# Mutating a nanobody against a group 1 truncated hemoglobin

The target is a bacterial group 1 truncated hemoglobin.

Target sequence: MQPAQIPSLYDRLGGVYSIATVVDNLVDRVMGDPRLNANPLVDEAHHRVPPAGFKYLVTEMVCWASGGPQKYTGKSMADSHAHLKITSKEWEAFLDDLQQTLDHFAVPTQEQAELKAIVNSTRSDIVTDPELGAGTSSTAASNPSWAGSNRI

Starting nanobody, numbered sequentially along the chain: EVQLVESGGGLVQPGGSLRLSCAASGFLSVADSFIGWVRRAPGKGEELVARILGMVGRTSYADSVKGRFTISADISKNTAYLQMNSLRVEDTAVYYCAKVPFLPEVDEGGLDYWGQGTLVTVSS

A model of the two together, with the target as the first chain:
């Protein structure tokens, strides 16, 4: 007997239409944020990148991560952000924009926590603050690589 | 300091089961990071076997292990688990716990955080 099922985060958010509406607000907030545009690499990208395409890709990502049927079709988080030199301070500004969007739509506390977990799971792929290597492990092995990646 | 510590490996016969554990510490949380298992077998290179985002419960599995392996997380213990059932000789590998990319099928970067590994040997 299966335990009582809680609907997926995707379903609790109201599916792709509702998620797209939330993403639309978030992306507009991010692209207009002077704290982020103070980084000239981010500012250049915000002037170059079509907002509609950006919103589409973010919608796909959130839909997939929240349990929806969509698949993400864009570049990796690292490939799309490495050239921007995103700092921890800029990451915090992005999280503040996210918080404002979630509050704007009155997203319930539990679903806010889950959305924040999805977003934070991308941090290590995006933020490029200098690595402090004073306590570097003596392990000689390089990080694993999966050229020809597993389909998941 | 961030650490990922694997345990639970060993020798098991084909058809047997093992449960691997990965205890995370430092700033790394199984709740808001994808934690996964990468295995390294002789002659096969590295394979991302399974991963989970603990707060949401979002899981992904390699085709080679679907239906046989189950990944789970216990946020209160900051620990991920890999239940391996119906083990086969070809599952023999060193299994590493790692923080894995959000989108591994499109992300070709290496892993920043991974443990020392635990050996699983499936042999008659």
């Amino acid at each position: 007997m299966q335990p009582a099922q809680i609907p997926s985060l995707y379903d609790r958010l109201g599916g792709v239409y509702s998620i797209a509406t939330v993403v639309d607000n978030l992306v507009d907030r991010v692209m207009g944020d002077p704290r982020l545009n103070a980084n000239p690499l981010v500012d250049e990208a915000h002037h170059r990148v079509p907002p509609a395409g950006f919103k589409y890709l973010v919608t796909e990502m959130v839909c997939w991560a929240s349990g929806g049927p969509q698949k993400y079709t864009g570049k990796s988080m690292a490939d799309s952000h490495a050239h921007l030199k995103i700092t921890s301070k800029e990451w915090e500004a992005f999280l503040d924009d996210l918080q404002q969007t979630l509050d704007h739509f009155a997203v319930p506390t539990q679903e806010q926590a889950e959305l924040k977990a999805i977003v934070n799971s991308t941090r290590s792929d995006i933020v490029t603050d200098p690595e402090l290597g004073a306590g570097t492990s003596s392990t000689a092995a390089s990080n694993p690589s999966w050229a020809g990646s597993n389909r998941i | 300091e961030v650490q990922l510590v694997e345990s639970g490996g060993g020798l098991v016969q084909p058809g047997g089961s093992l449960r691997l554990s990965c205890a995370a510490s430092g700033f790394l949380s199984v709740a808001d990071s994808f934690i996964g298992w990468v295995r390294r077998a002789p002659g096969k290179g590295e394979e991302l076997v399974a991963r989970i985002l603990g707060m949401v419960g979002r899981t992904s599995y390699a085709d080679s292990v679907k239906g046989r392996f189950t990944i789970s997380a216990d946020i209160s213990k900051n620990t991920a688990y890999l239940q391996m059932n119906s083990l086969r000789v070809e599952d023999t590998a060193v299994y590493y716990c790692a923080k894995v990319p959000f989108l591994p099928e499109v992300d070709e970067g290496g892993l920043d955080y991974w443990g020392q590994g635990t050996l699983v040997t499936v042999s008659s």

All structures and binding outcomes here are computed predictions, not laboratory measurements.

## CDR3 and CDR1

Round 1 makes D107→E and L111→Y in the starting nanobody, the first template. In CDR3, D107 lies near the like charge of target D125, and L111 rests on target W146. Predicted binding is essentially unchanged, and the template stays. In a shifted pose, E107 hydrogen-bonds to target S76, M77 and A78 but remains near D125, while Y111 leaves W146. Gain and loss may cancel.

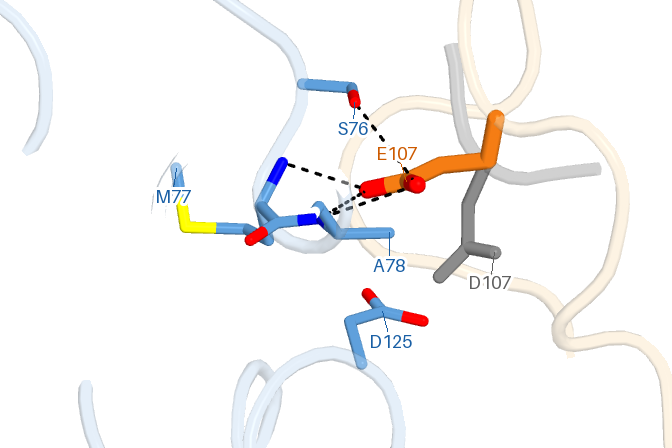
D107→E, with the old side chain gray, the new one orange, and target S76, M77, A78 and D125 blue. Dashes in these pictures mark polar contacts in a single prediction; the text counts only contacts that most of the models share.

Round 2 pairs F34→E with K99→R. F34 in CDR1 contacts target W64 and S121, and K99 in CDR3 hydrogen-bonds to target S124. The pair is predicted to weaken binding greatly and is dropped. No reliable pose emerges. A carboxylate against the tryptophan ring may be costly, although arginine could also contribute.

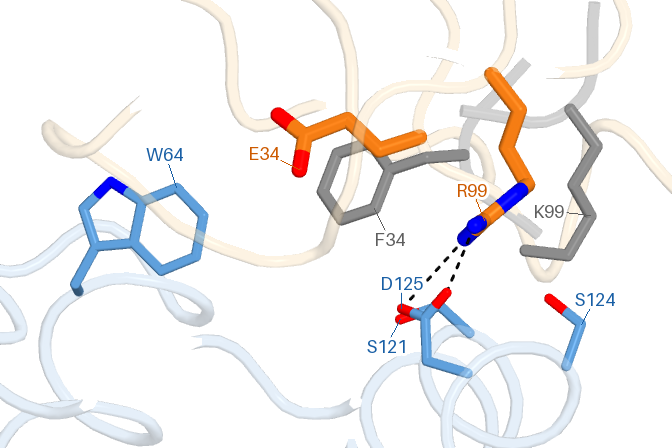
F34→E and K99→R with target W64, S121, S124 and D125.

Round 3 combines A31→I, L111→N and D112→N. A31 in CDR1 grazes target A117, L111 lies on target W146, and D112 has no stable partner. Binding is predicted to weaken sharply, so the template stands. The variant cannot be placed with confidence, but polar asparagine may be a poor substitute for leucine against an aromatic ring.

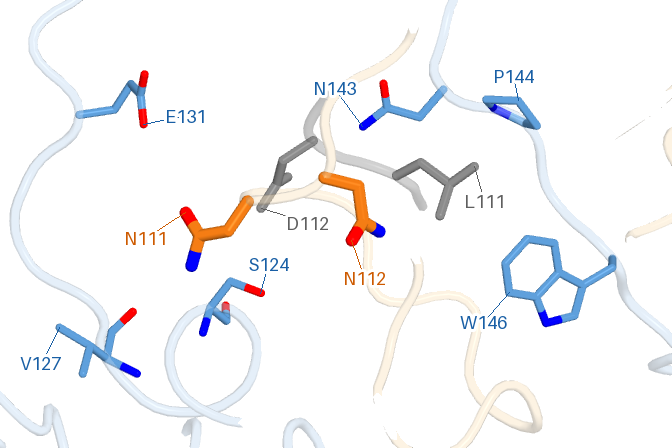
L111→N and D112→N, overlaid on the template's pose, near target S124, N143, P144 and W146.

Round 4 tests L103→D, replacing a CDR3 leucine that touches target Y72. This mutation is predicted to strengthen binding and enters the template. The pose shifts, and D103 meets target S76 and hydrogen-bonds to the backbone of M77. Binder P104 reaches target W64, and D103 replaces D107 as the acid near target D125. The new hydrogen bond plausibly outweighs the lost hydrophobic contact.

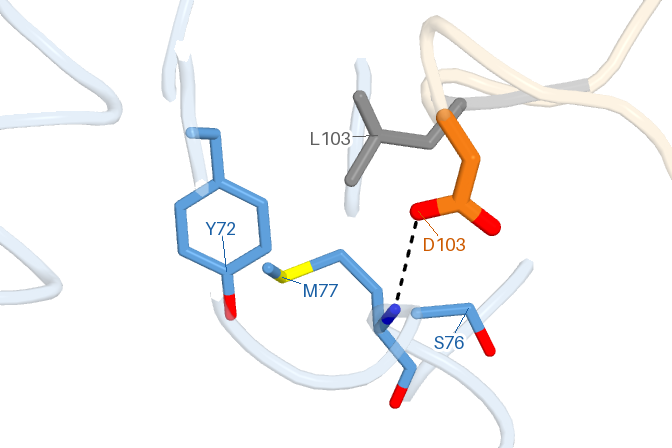
L103→D with target Y72, S76 and M77.

## Against the target's helices

Round 5 introduces M55→R, F102→Q and D107→N. M55 in CDR2 lies against target E114 and A117, F102 nestles among target M61, W64, A65 and T122, and D107 now lacks a lasting contact. Together they are predicted to weaken binding severely, and none is kept. There is no dependable pose, though losing the phenyl ring from a largely nonpolar pocket is a likely cause.

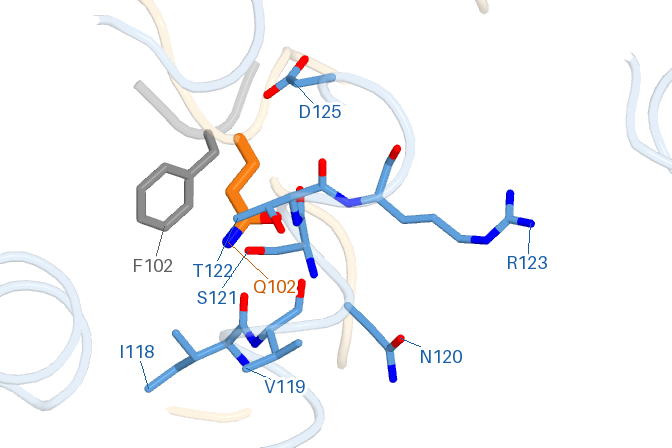
F102→Q, overlaid on the template's pose, near target I118, S121, T122 and D125.

In round 6, F34→W enlarges the ring touching target W64, and D107→S replaces the unpartnered aspartate. The pair is predicted to strengthen binding, and both are carried forward. W34 keeps the W64 contact and hydrogen-bonds to target S121, S107 only brushes target W146, and binder F102 gains target M77. Tryptophan may suit this site by offering both an aromatic face and a hydrogen-bond donor, but its effect is not isolated.

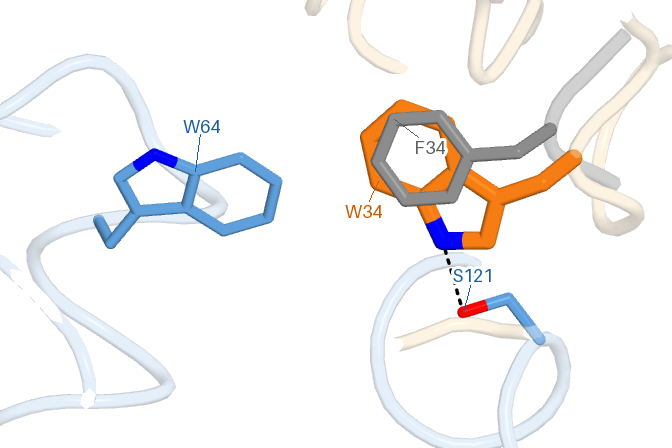
F34→W with target W64 and S121.

## The rim of the interface

Round 7 makes D112→V at a CDR3 position that skims target T136 and S137. Predicted binding holds level, leaving the template as it is. V112 merely grazes target A140, and in the shifted pose binder L48 loses target W146 and I152. Position 112 seems too peripheral for its charge to matter much.

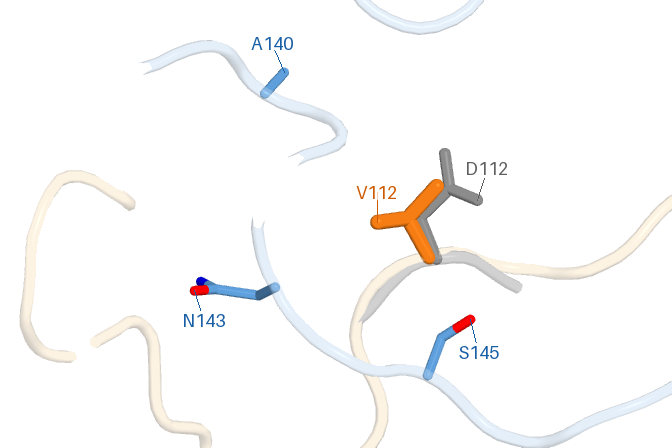
D112→V, with the template overlaid on the new pose, near target A140, N143 and S145.

Round 8 tests A31→I alone, where alanine lightly touches target A117. The mutation is predicted to weaken binding and is set aside. I31 makes the same faint contact, while binder M55 gains target A113 and binder R58 loses target G67. These changes do not clearly explain the result.

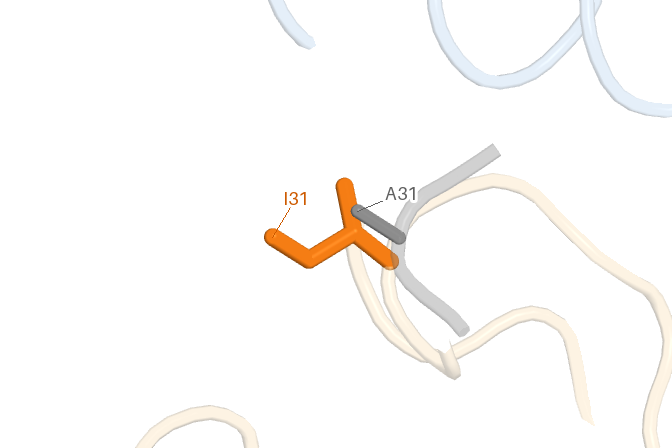
A31→I, with no target residue close enough to draw.

## Around target W64 and W146

Round 9 brings together R58→G, D103→E and L111→V. R58 in CDR2 hydrogen-bonds to the backbone of target W64 and lies along W64, A65 and G67. D103 engages target S76 and M77, and L111 touches target W146. A large weakening of binding is predicted, and the template is retained. E103 preserves the aspartate's contacts, though near the charge of target D125. G58 and V111 disengage, and in the altered pose binder W34 leaves target W64. The lost packing probably accounts for much of the cost.

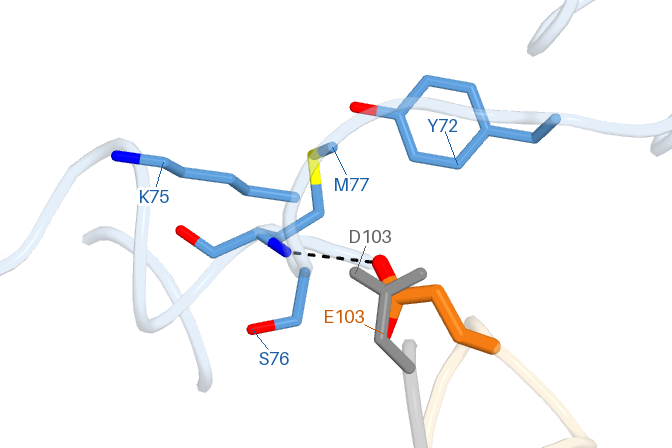
D103→E with target Y72, K75, S76 and M77.

Round 10 applies P101→Y to a CDR3 proline resting on target W146. It is predicted to weaken binding, so proline stays. The pose moves, Y101 lies against target D125 instead, and binder E105 loses its salt bridge to target R151. Proline's rigid ring may help shape the loop.

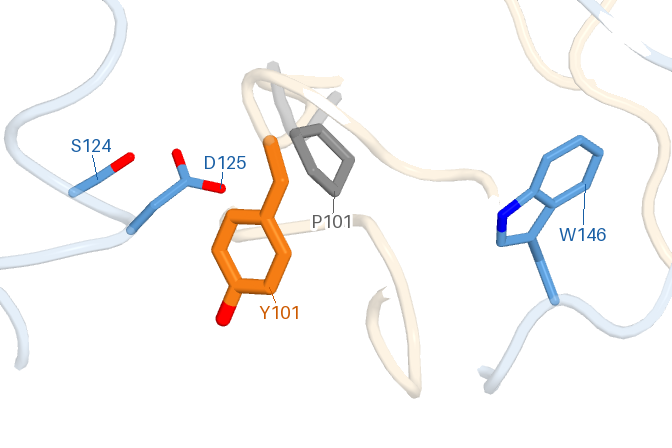
P101→Y with target S124, D125 and W146.

Round 11 changes two CDR3 residues that contact target W146, through P104→F and L111→V. Little change in binding is predicted, and neither is adopted. Both replacements still reach W146 in a shifted pose, suggesting that this ring accepts various nonpolar partners.

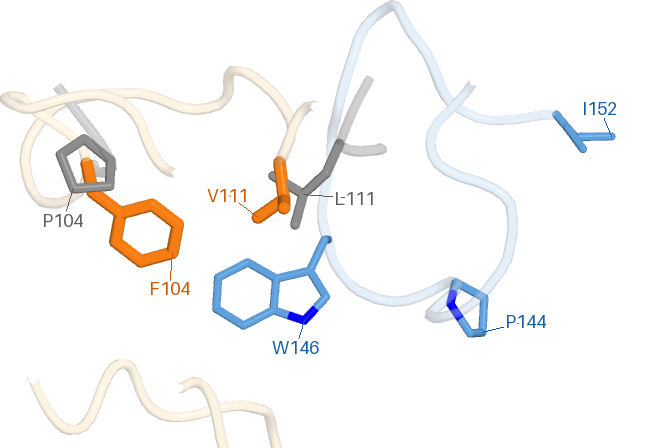
P104→F and L111→V with target P144, W146 and I152.

Round 12 combines P104→F, S107→G and D112→V. P104 sits against target W146, S107 brushes it, and D112 skims target T136 and S137. Predicted binding is again about the same, and the template stands. All three new residues make only glancing contacts, but binder V38 and E46 reach W146, perhaps compensating.

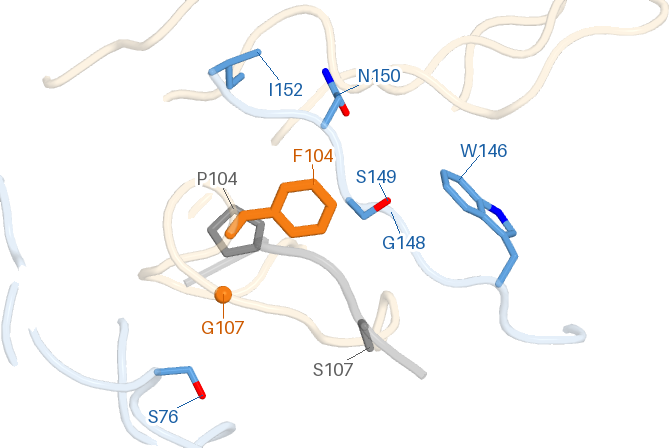
P104→F and S107→G near target S76, W146, S149 and N150.

## The helix at target A117 and the loop at R151

Round 13 makes D32→Q and E105→D. D32 in CDR1 contacts target A117 and N120 and shares a backbone hydrogen bond with S121, while E105 pairs with target R151. The mutations are predicted to weaken binding and are discarded. Q32 keeps its packing but loses the hydrogen bond, and the shorter D105 no longer holds R151. The two effects cannot be separated here.

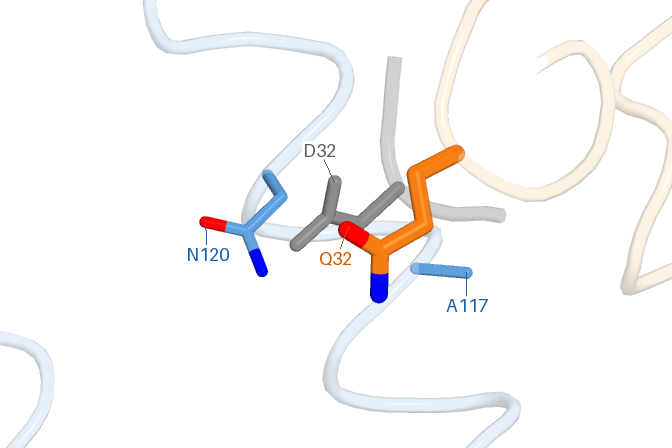
D32→Q with target A117 and N120.

Round 14 alters the same CDR1 contact with D32→S and adds D103→G, removing the side chain that engages target S76 and M77. Binding is predicted to weaken, so both aspartates remain. S32 keeps the backbone bond but loses target N120, and G103 gives up both partners. Either loss could matter.

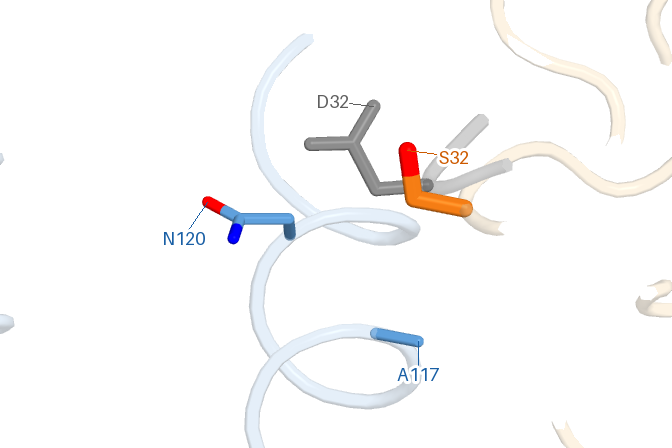
D32→S with target A117 and N120.

Round 15 introduces M55→L, E105→G and S107→G. M55 lies on target E114 and A117, E105 forms the salt bridge to target R151, and S107 grazes target W146. The set is predicted to strengthen binding and gives the new template. L55 extends its packing to target A113, while the glycines make only faint contacts. Leucine may fit the helix better, or glycine may relax CDR3. The salt bridge appears dispensable, which hints that D32→Q mattered in round 13.

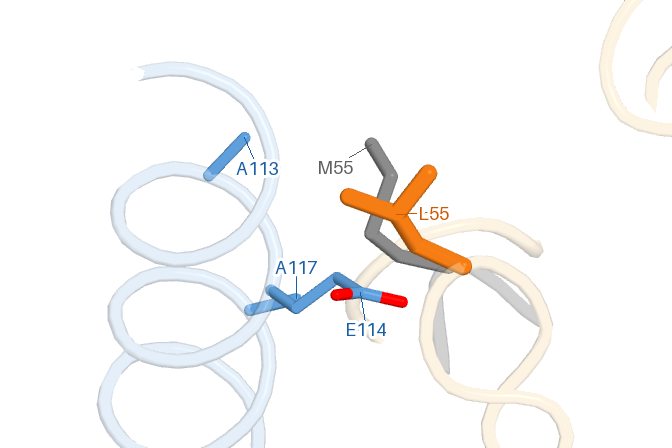
M55→L with target A113, E114 and A117.

## Contacts with target W64 and S124

Round 16 tests R58→M, replacing the arginine that lies on target W64 and A65 and hydrogen-bonds to the W64 backbone. This single mutation is predicted to weaken binding greatly and is rejected. M58 scarcely reaches those residues, and its side chain cannot donate a hydrogen bond. Arginine probably anchors CDR2, consistent with round 9.

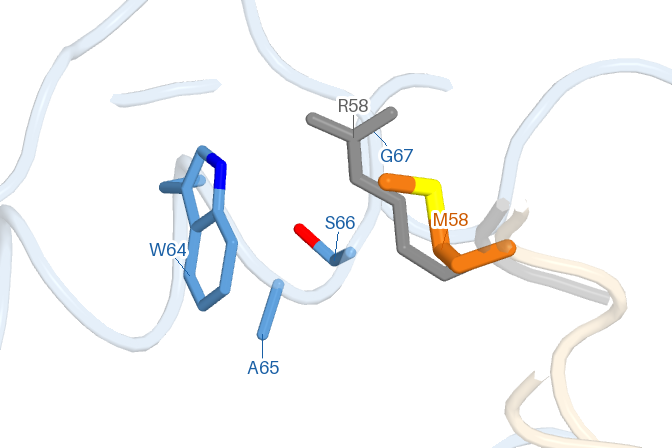
R58→M with target W64, A65, S66 and G67.

Round 17 combines A31→V, K99→Q and P104→Q. A31 and P104 lightly touch target A117 and R151, respectively, and K99 hydrogen-bonds to target S124. Predicted binding weakens steeply, and the template is unchanged. In a shifted pose, V31 still grazes A117, Q99 keeps the S124 bond, and Q104 meets target W64. The contacts do not explain the drop, though lysine's charge or proline's rigidity may be missed.

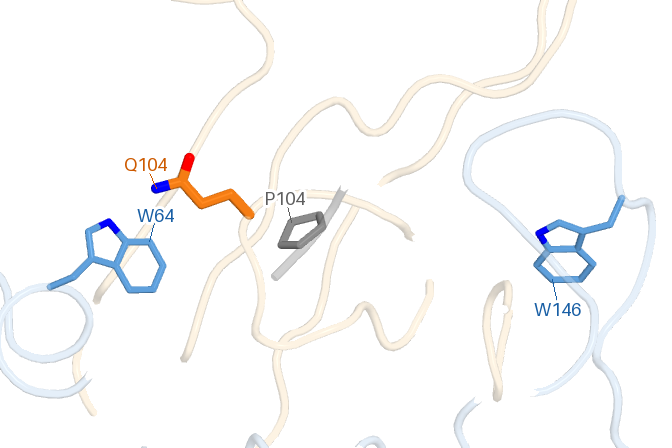
P104→Q with target W64 and W146.

## The whole interface

The best design carries F34→W, M55→L, L103→D, E105→G and D107→G, which together are predicted to strengthen binding greatly over the start.

Best sequence: EVQLVESGGGLVQPGGSLRLSCAASGFLSVADSWIGWVRRAPGKGEELVARILGLVGRTSYADSVKGRFTISADISKNTAYLQMNSLRVEDTAVYYCAKVPFDPGVGEGGLDYWGQGTLVTVSS

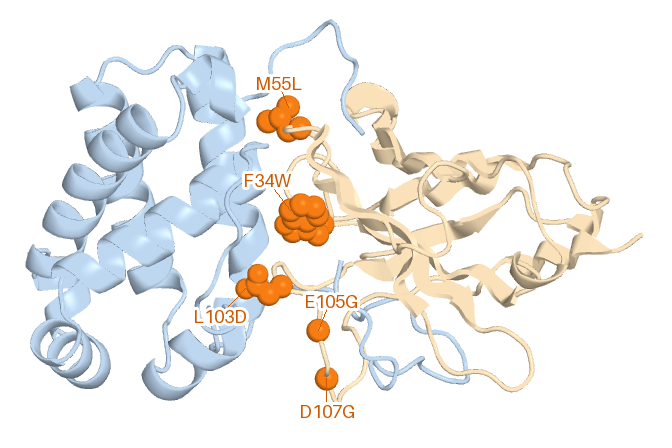
The final complex, with the target pale blue, the nanobody pale orange, and side chains that differ from the start as orange spheres.

The predictions favor a binder that surrounds target W64 with aromatic rings at positions 34 and 102 and an arginine at 58, whose importance has the clearest single-mutation support. Along the target helix from A113 to S121, they favor aliphatic side chains at binder positions 53, 55 and 56, with aspartate at 32 and a small residue at 31. In CDR3, the preferred pattern is aspartate at 103 for the backbone of target M77, lysine at 99 for target S124, proline at 101, and a nonpolar residue at 111 for target W146.

Binder positions 105, 107 and 112 appear more tolerant. The predictions argue against removing R58 or adding bulk at 31 or 101 and, less certainly because other mutations accompanied them, against polar, nonaromatic replacements at 34, 102 and 111.